Designing a nanobody against an HTH HARE-type domain-containing protein

The target was an HTH HARE-type domain-containing protein from a Leptospiraceae bacterium, possibly a single domain of it.

Target sequence: MKVEHKKTLRQRYIKTAILEILKKETNPLAPKEVYEKIISEGLYNFKAKNPISLISTELRSYCKGVNTSTSKEPKLFEMVDGKYRVLS

Starting nanobody (numbered sequentially, not by an antibody scheme): DVQLVESGGGSVQAGGSLRLSCAASGKTDYIQVMGWFRQAPGKEREGVAAGLRILGRTYYADSVKGRFTVSLDNAENTVYLQMNSLKPEDTALYYCAAVEDIPSDPVDPKYYDYWGQGTQVTVSS

A model of the two together, with the target as the first chain:
Amino acid sequence: MKVEHKKTLRQRYIKTAILEILKKETNPLAPKEVYEKIISEGLYNFKAKNPISLISTELRSYCKGVNTSTSKEPKLFEMVDGKYRVLS
Amino acid sequence: DVQLVESGGGSVQAGGSLRLSCAASGKTDYIQVMGWFRQAPGKEREGVAAGLRILGRTYYADSVKGRFTVSLDNAENTVYLQMNSLKPEDTALYYCAAVEDIPSDPVDPKYYDYWGQGTQVTVSS
């Protein structure tokens, strides 16, 4: 009997790479921690010079209760003490 | 490069139930949202229900909330629509659709890239 591990594919979008990390975490993560896990798992190929800044902007844009000029829907995240988790 | 095939349409009397299925094949790994849409004669295509694969969230048009349930089987690349308490106004051609992003409105047809050919649902009074 084979035990197959669920694969997590390289994502086409920063927001879905962030979701893949956060959905399996028990604790909220800071943007730098999200970046480190995305790189460790090979989930996204960042081409920009400041990938942590891109992650932080994406997190804020889709975060419930955070008003920014780049606010987007649907809300995907919530902030807990300056860190982020999946909005359930 | 993604094909969607609907099934389960048919004719029922008002108050009845139907279950639609839509199987996706091809390059399905990047599909994030699958949904159901409908078009009655003389009307615009409208959203019915949608499910996000990555989070398991569901979205519904107000007219079907509480009567219809969308569900996803990610292992089988299949989306279902359970339709209960059917009304004559639910009569339409029902389409399965899919998209590789998370749209701002998951029940808006303009965000969807891949479409099935449709399955007819007819509800008689």
């Amino acid at each position: 009997m084979k035990v197959e591990h669920k694969k997590t594919l390289r994502q086409r979008y920063i927001k879905t790479a962030i979701l893949e990390i956060l959905k399996k975490e028990t604790n909220p993560l800071a943007p730098k921690e999200v970046y480190e896990k995305i790189i460790s798992e090979g989930l996204y190929n960042f081409k920009a010079k400041n990938p942590i800044s891109l992650i932080s902007t994406e997190l804020r844009s889709y975060c419930k209760g955070v008003n920014t000029s780049t606010s987007k829907e649907p809300k995907l995240f919530e902030m807990v003490d300056g860190k982020y988790r999946v909005l359930s | 490069d993604v094909q969607l095939v609907e099934s389960g349409g048919g004719s029922v009397q008002a108050g009845g139930s139907l279950r639609l299925s839509c199987a996706a094949s091809g390059k399905t790994d990047y599909i994030q949202v699958m949904g159901w849409f409908r078009q009655a004669p003389g009307k615009e295509r409208e959203g019915v229900a949608a499910g996000l694969r990555i989070l398991g969230r569901t979205y519904y048009a107000d007219s079907v909330k509480g009567r219809f349930t969308v569900s996803l089987d990610n292992a089988e690349n299949t989306v279902y629509l359970q339709m209960n308490s059917l009304k004559p106004e639910d009569t339409a051609l029902y389409y399965c659709a899919a998209v590789e992003d998370i749209p701002s409105d998951p029940v808006d047809p303009k965000y969807y890239d891949y479409w099935g050919q449709g399955t007819q649902v007819t509800v008689s009074s």

Every structure and binding effect described here was predicted by computation, and none was measured.

1. Swapping in I102D and S104N, both in the binder's CDR3, was predicted to leave the nanobody a far weaker binder than the starting design. I102 had rested against the target's T16, P74 and L76, and S104 against its E73. The mutant could not be placed reliably on the target, so its new contacts were unknown. Aspartate is costly to strip of water and makes a poor partner for proline and leucine, which suggested I102D as the larger problem, although the effects of the two substitutions could not be separated. The starting design remained the current lead.

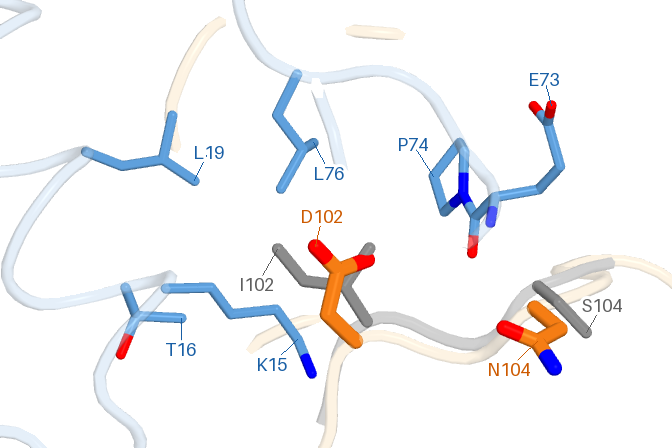
I102D and S104N laid onto the earlier design's pose near target T16, E73, P74 and L76, with old side chains gray, new ones orange and target residues blue. Each close-up shows one of several predicted models, with close polar atoms joined by dashes; the text counts only contacts that most of the models share.

2. According to the structural model, I54F in CDR2 greatly decreased binding to the target. The binder's I54 had lain against L19, E20 and K23 of a target helix, and with phenylalanine there no dependable binding position emerged. Both side chains are hydrophobic, so shape was the likelier issue: a broad, rigid ring may not have fitted where a compact, branched chain did. The lead kept I54.

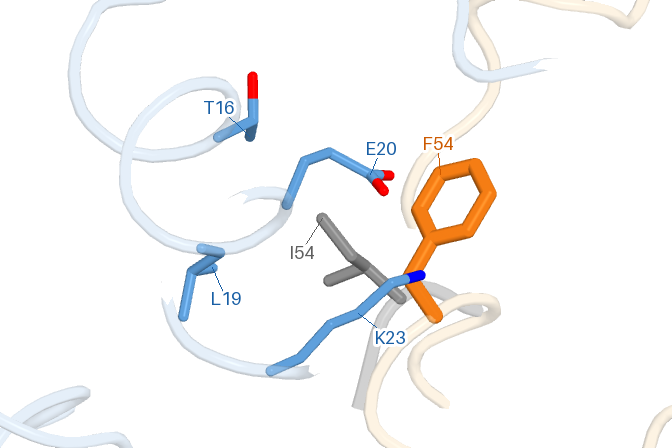
I54F superimposed on the earlier design's pose, beside target T16, L19, E20 and K23.

3. According to the prediction, D101I in CDR3 made the binder far worse at holding the target. D101 had leaned on the target's Y13 and formed a salt bridge with its K15. The mutant's placement was too uncertain for contacts to be read. Isoleucine might sit well against a tyrosine ring, but it cannot pair with a lysine's positive charge, and losing that pairing was a plausible cause. The substitution was dropped.

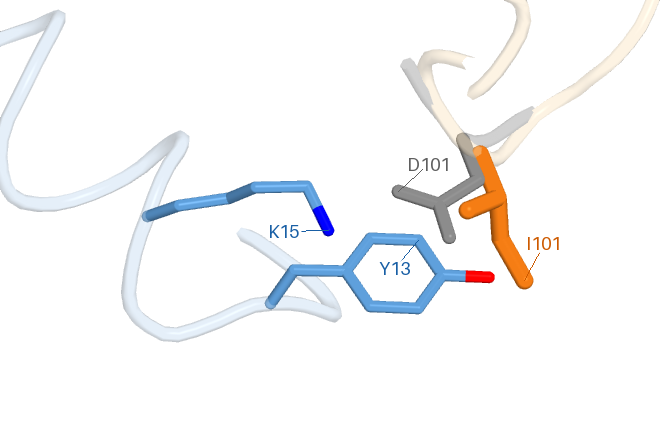
D101I laid onto the earlier design's pose, with target Y13 and K15.

4. I54K rendered the binder less potent at binding the target in the prediction. The new lysine formed a salt bridge with the target's E20, but the isoleucine's close fit against L19, E20 and K23 was gone. A charge pair exposed to water often gains little, since both partners were already well solvated. Here it apparently failed to repay the lost nonpolar contact, and the starting design stayed in the lead.

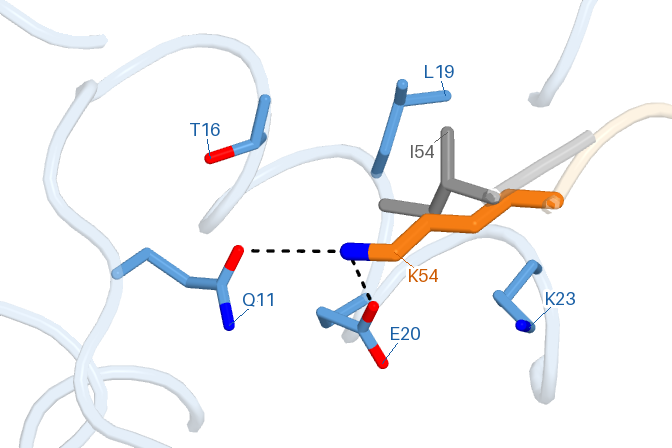
I54K among target T16, L19, E20 and K23.

5. The takeaway for P103F with S104I, both in CDR3, was that predicted binding deteriorated sharply. The binder's P103 had only grazed the target's P74, while S104 lay against E73, and the mutant found no well-defined position on the target. Removing the proline could have loosened the loop, and the two larger hydrophobic side chains could have crowded it. Which substitution mattered more was unresolved, and neither was kept.

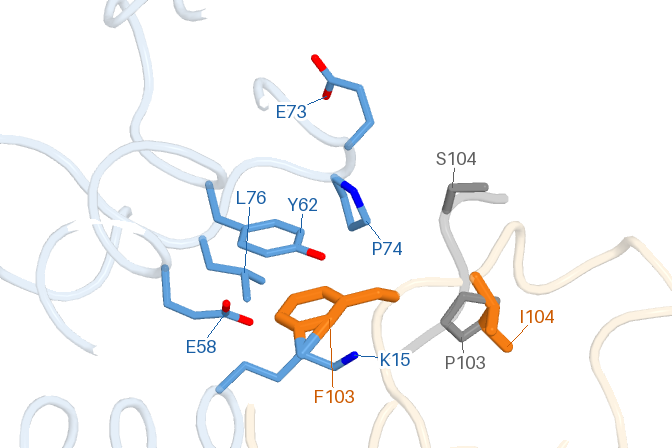
P103F and S104I, with target residues including E73, P74 and L76.

6. Swapping in Q32S in CDR1 and L52I in CDR2 was predicted to leave the nanobody a stronger binder of the target. Q32 had pressed against the target's T16, which the shorter serine only brushed. L52 had made no lasting contact, whereas I52 lightly touched the target's P74. Elsewhere, the binder's I102 gained contact with the target's K15. The substituted residues themselves did little at the interface, so the benefit may have come from letting the neighbouring loops settle more closely. Neither could be credited alone, and both were carried forward in the new lead.

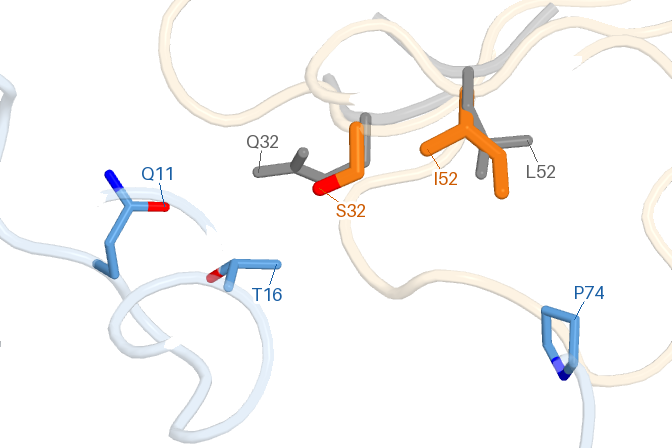
Q32S and L52I, with target Q11, T16 and P74.

7. According to the structural model, I54L in CDR2 together with E100D in CDR3 decreased binding relative to the current lead. L54 met the same target residues as the isoleucine had: L19, E20 and K23. D100 preserved the glutamate's salt bridge with the target's R12, and added both a hydrogen bond to Y13 and packing against it. However, the binder's I102 lost its contact with the target's K15. The shorter acid or the differently branched leucine may have shifted the loops, but the contacts did not fully explain the decline. Both substitutions were discarded.

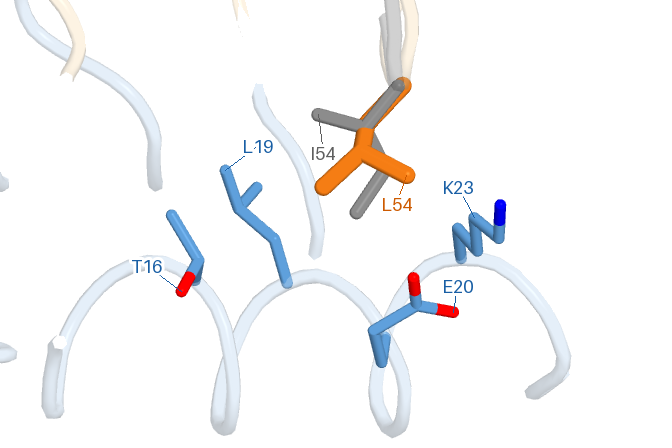
I54L beside target T16, L19, E20 and K23.

8. According to the prediction, L55W in CDR2 and S104V in CDR3 made the binder much worse at holding the target. In the current lead, L55 rested on the target's L19, and S104 skimmed its E73 and P74. No trustworthy complex was obtained for the mutant. Tryptophan may have been too bulky for the space beside L19, though valine could also have disturbed CDR3. The lead was unchanged.

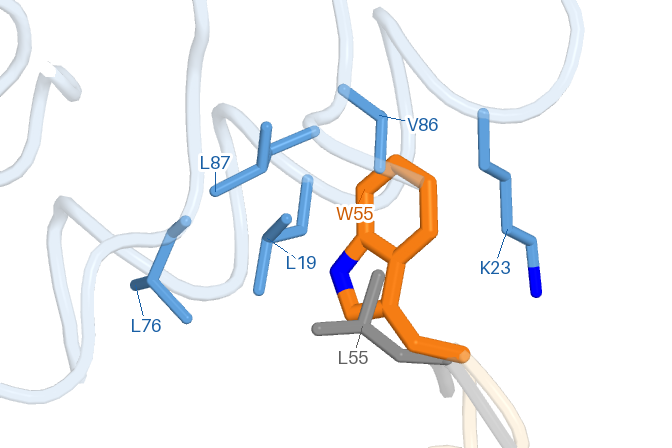
L55W superimposed on the earlier design's pose, near target L19, K23, L76 and V86.

9. R57L in CDR2, combined with I102Q in CDR3, rendered the binder far less potent at binding the target, as modelled. R57 had hydrogen-bonded to the target's backbone at K75 and L87, and I102 had nestled against its K15, P74 and L76. The mutant's position on the target was left uncertain. A leucine side chain cannot donate hydrogen bonds, and glutamine brings a polar amide to a largely nonpolar contact. Either mismatch could have been enough, and neither substitution was retained.

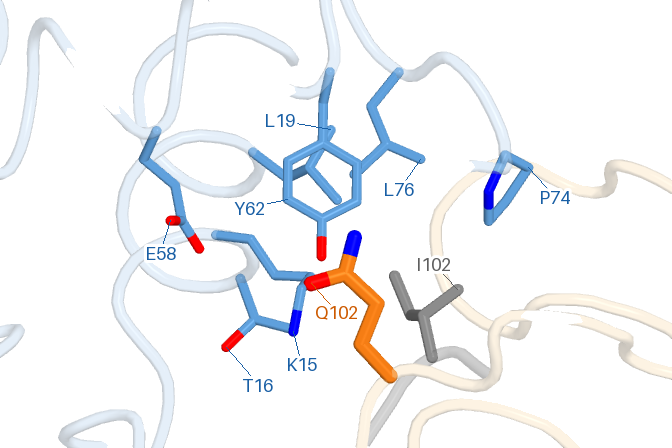
I102Q laid onto the earlier design's pose, with target residues including K15, P74 and L76.

10. For D29I in CDR1 with I102L in CDR3, the takeaway was a steep fall in predicted binding. I29 lay against the target's L9 just as D29 had, and L102 kept the isoleucine's partners on the target, K15, P74 and L76. The visible loss was at the binder's Y30, which no longer reached L9. So small a change in contacts did not account for so large a drop. CDR1 may have rearranged, or leucine's branching may have fitted less well at 102. The current lead stood.

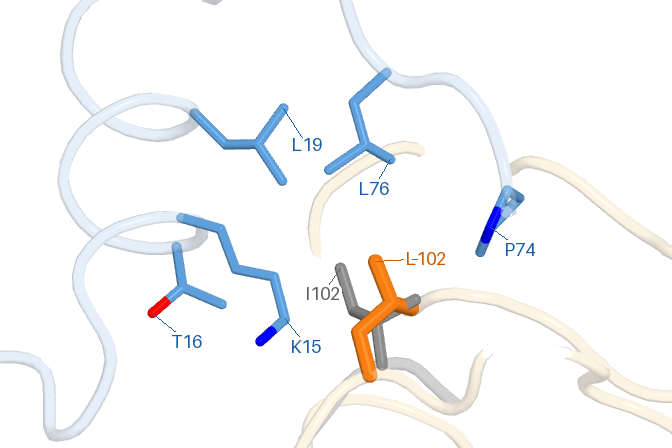
I102L among target K15, T16, L19, P74 and L76.

11. Swapping in Y30E in CDR1 and D101I in CDR3 was expected to leave the nanobody a much weaker binder of the target. Y30 had covered the target's L9 and R12, while D101 touched Y13 and paired with K15. The model could not settle on a placement for this mutant. Glutamate might in principle have paired with R12, but at the price of the aromatic surface. Since D101I had already been very damaging alone in the starting design, the result said little about Y30E, except that it offered no rescue. Both were set aside.

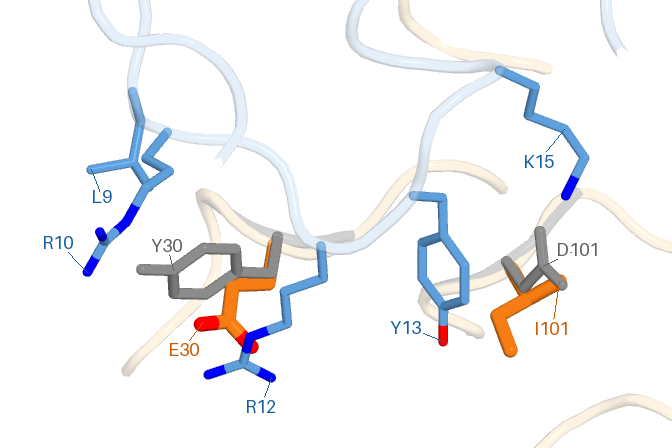
D101I and Y30E overlaid on the earlier design's pose, with target L9, R10, R12, Y13 and K15.

12. According to the structural model, S32G in CDR1 decreased binding to the target. The serine's faint contact with the target's T16 disappeared, and the binder's I102 also lost its contacts with the target's K15 and L76. Glycine has no side chain and frees the backbone, so a plausible reading was that S32 helped support the arrangement that presented I102. Shrinking this position further brought no benefit, and the lead kept its serine.

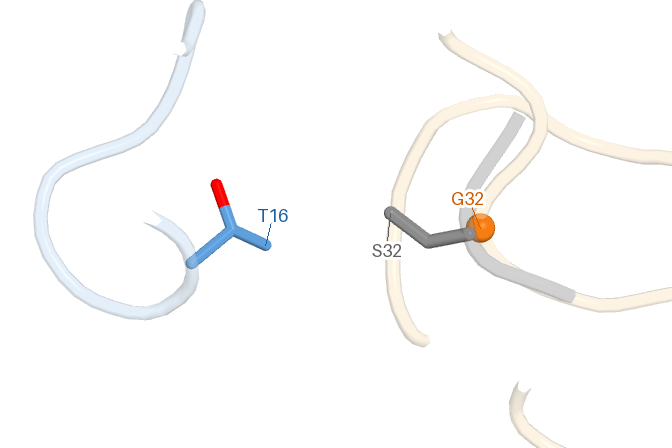
S32G next to target T16.

13. According to the prediction, P103G in CDR3 made the binder worse at holding the target. Proline and glycine both made only glancing contact with the target's E73 and P74, so the contacts offered no explanation. Proline restricts the backbone, whereas glycine allows it many conformations. P103 may therefore have served to hold the adjacent D101 and I102 in position, which would also fit the result of the mutant containing P103F. The proline stayed.

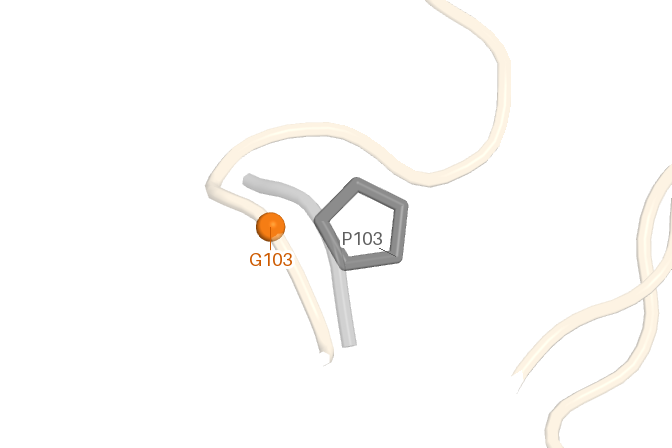
P103G, with no target residue near enough to be drawn.

14. L55V in CDR2 rendered the binder more potent at binding the target in the prediction. Where L55 had touched the target's L19, the smaller valine touched both L19 and V86. The binder's I54 and I102 each gained contact with the target's T16. Its R57 gave up the hydrogen bond to the backbone of K75, but kept the one to L87 and now also lay against that residue. A shorter hydrophobic side chain seemed to let the binder sit closer, consistent with the poor showing of the mutant containing L55W. L55V joined Q32S and L52I in the current lead.

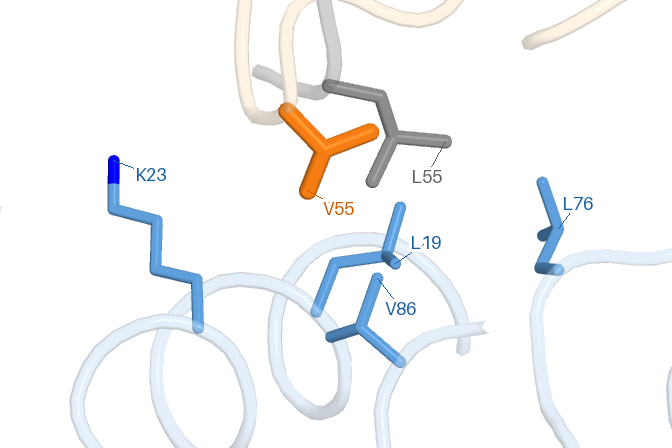
L55V with target L19, K23, L76 and V86.

15. The takeaway for D101T with I102M, both in CDR3, was that computed binding deteriorated severely. In the current lead, D101 met the target's Y13 and K15, and I102 fitted against its K15, T16, P74 and L76. The mutant yielded no reliable binding geometry. Threonine is polar but cannot form a salt bridge, and methionine is hydrophobic but longer and more flexible than isoleucine. Both changes could have contributed, and neither was adopted.

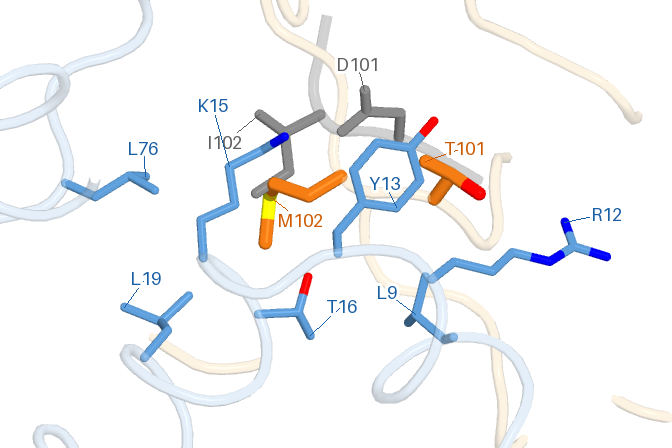
D101T and I102M, with target residues including Y13, K15, T16 and L76.

16. Swapping in D101G and I102P was predicted to leave the nanobody a far weaker binder of the target. Where the mutant would sit was again unclear. Glycine removed the acid that had paired with the target's K15, and proline replaced the branched chain that had reached T16, P74 and L76. Each substitution also changes backbone preferences, so this stretch of CDR3 may have lost its shape as well as its side chains. The lead retained D101 and I102.

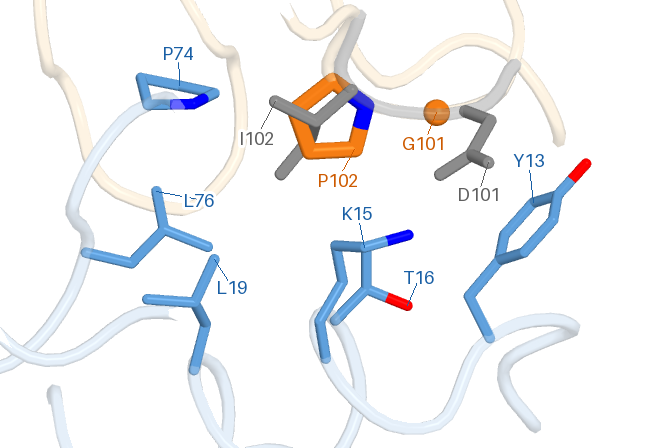
D101G and I102P laid onto the earlier design's pose, near target Y13, K15, T16, P74 and L76.

17. According to the structural model, D101P in CDR3 greatly decreased binding to the target. P101 still lay against the target's Y13, and the binder's Y30 gained a contact with the target's R10, but the salt bridge to K15 was gone. Proline might also have strained the loop. Still, every replacement tried at 101 removed the negative charge, and every such mutant fared far worse, making that charge the simplest common explanation. The substitution was not kept.

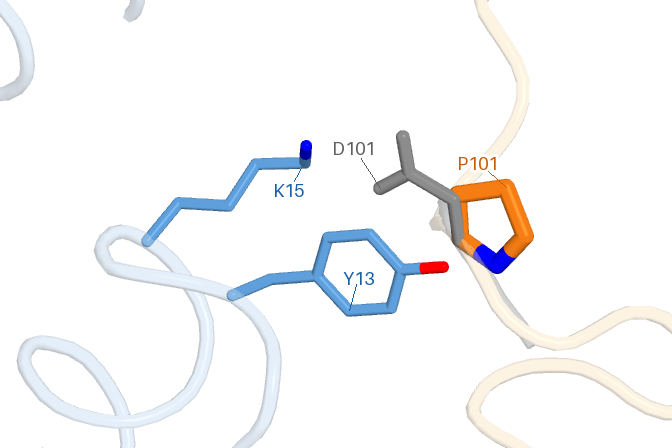
D101P beside target Y13 and K15.

The best design overall was mutant 14, carrying Q32S, L52I and L55V. It was predicted to bind far better than the starting design, and its interface was modelled with confidence.

Final nanobody: DVQLVESGGGSVQAGGSLRLSCAASGKTDYISVMGWFRQAPGKEREGVAAGIRIVGRTYYADSVKGRFTVSLDNAENTVYLQMNSLKPEDTALYYCAAVEDIPSDPVDPKYYDYWGQGTQVTVSS

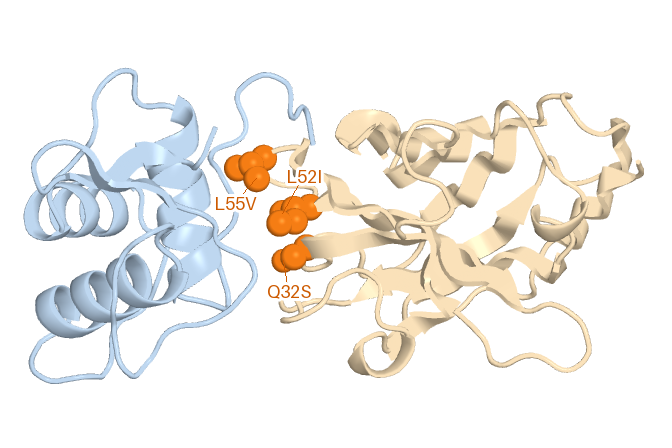
The whole final complex, with the target pale blue, the binder pale orange and the side chains that differ from the start shown as orange spheres.

For this target, the predictions favored compact hydrophobic side chains, supported by well-placed charges. In CDR2, the binder's I54 lay against the target's T16, L19, E20 and K23, with a backbone hydrogen bond to K23, and V55 met L19 and V86. In CDR3, I102 fitted against the target's K15, T16, P74 and L76. Isoleucine was preferred at 54 and valine at 55. Every mutant that replaced I102 fared far worse, although each also carried a second substitution.

The predictions also favored aspartate at 101, paired with the target's K15 and resting on Y13. Beside it, the binder's E100 paired with the target's R12. The binder's D29 and Y30 covered L9, with Y30 also reaching R12, while R57 hydrogen-bonded to the backbone of L87 and Y59 rested on P74. These residues were never varied alone, so their individual importance was less certain. Serine at 32 with isoleucine at 52, and proline at 103, appeared to help mainly by shaping the loops.

The changes to avoid, on these predictions, were removing the acid at 101, putting a ring or a lysine at 54, and introducing glycine at 32 or 103. Evidence from paired substitutions also argued against bulk at 55 and against altering 102 or 104. A new salt bridge or hydrogen bond did not ensure better predicted binding when it came at the expense of existing close contacts.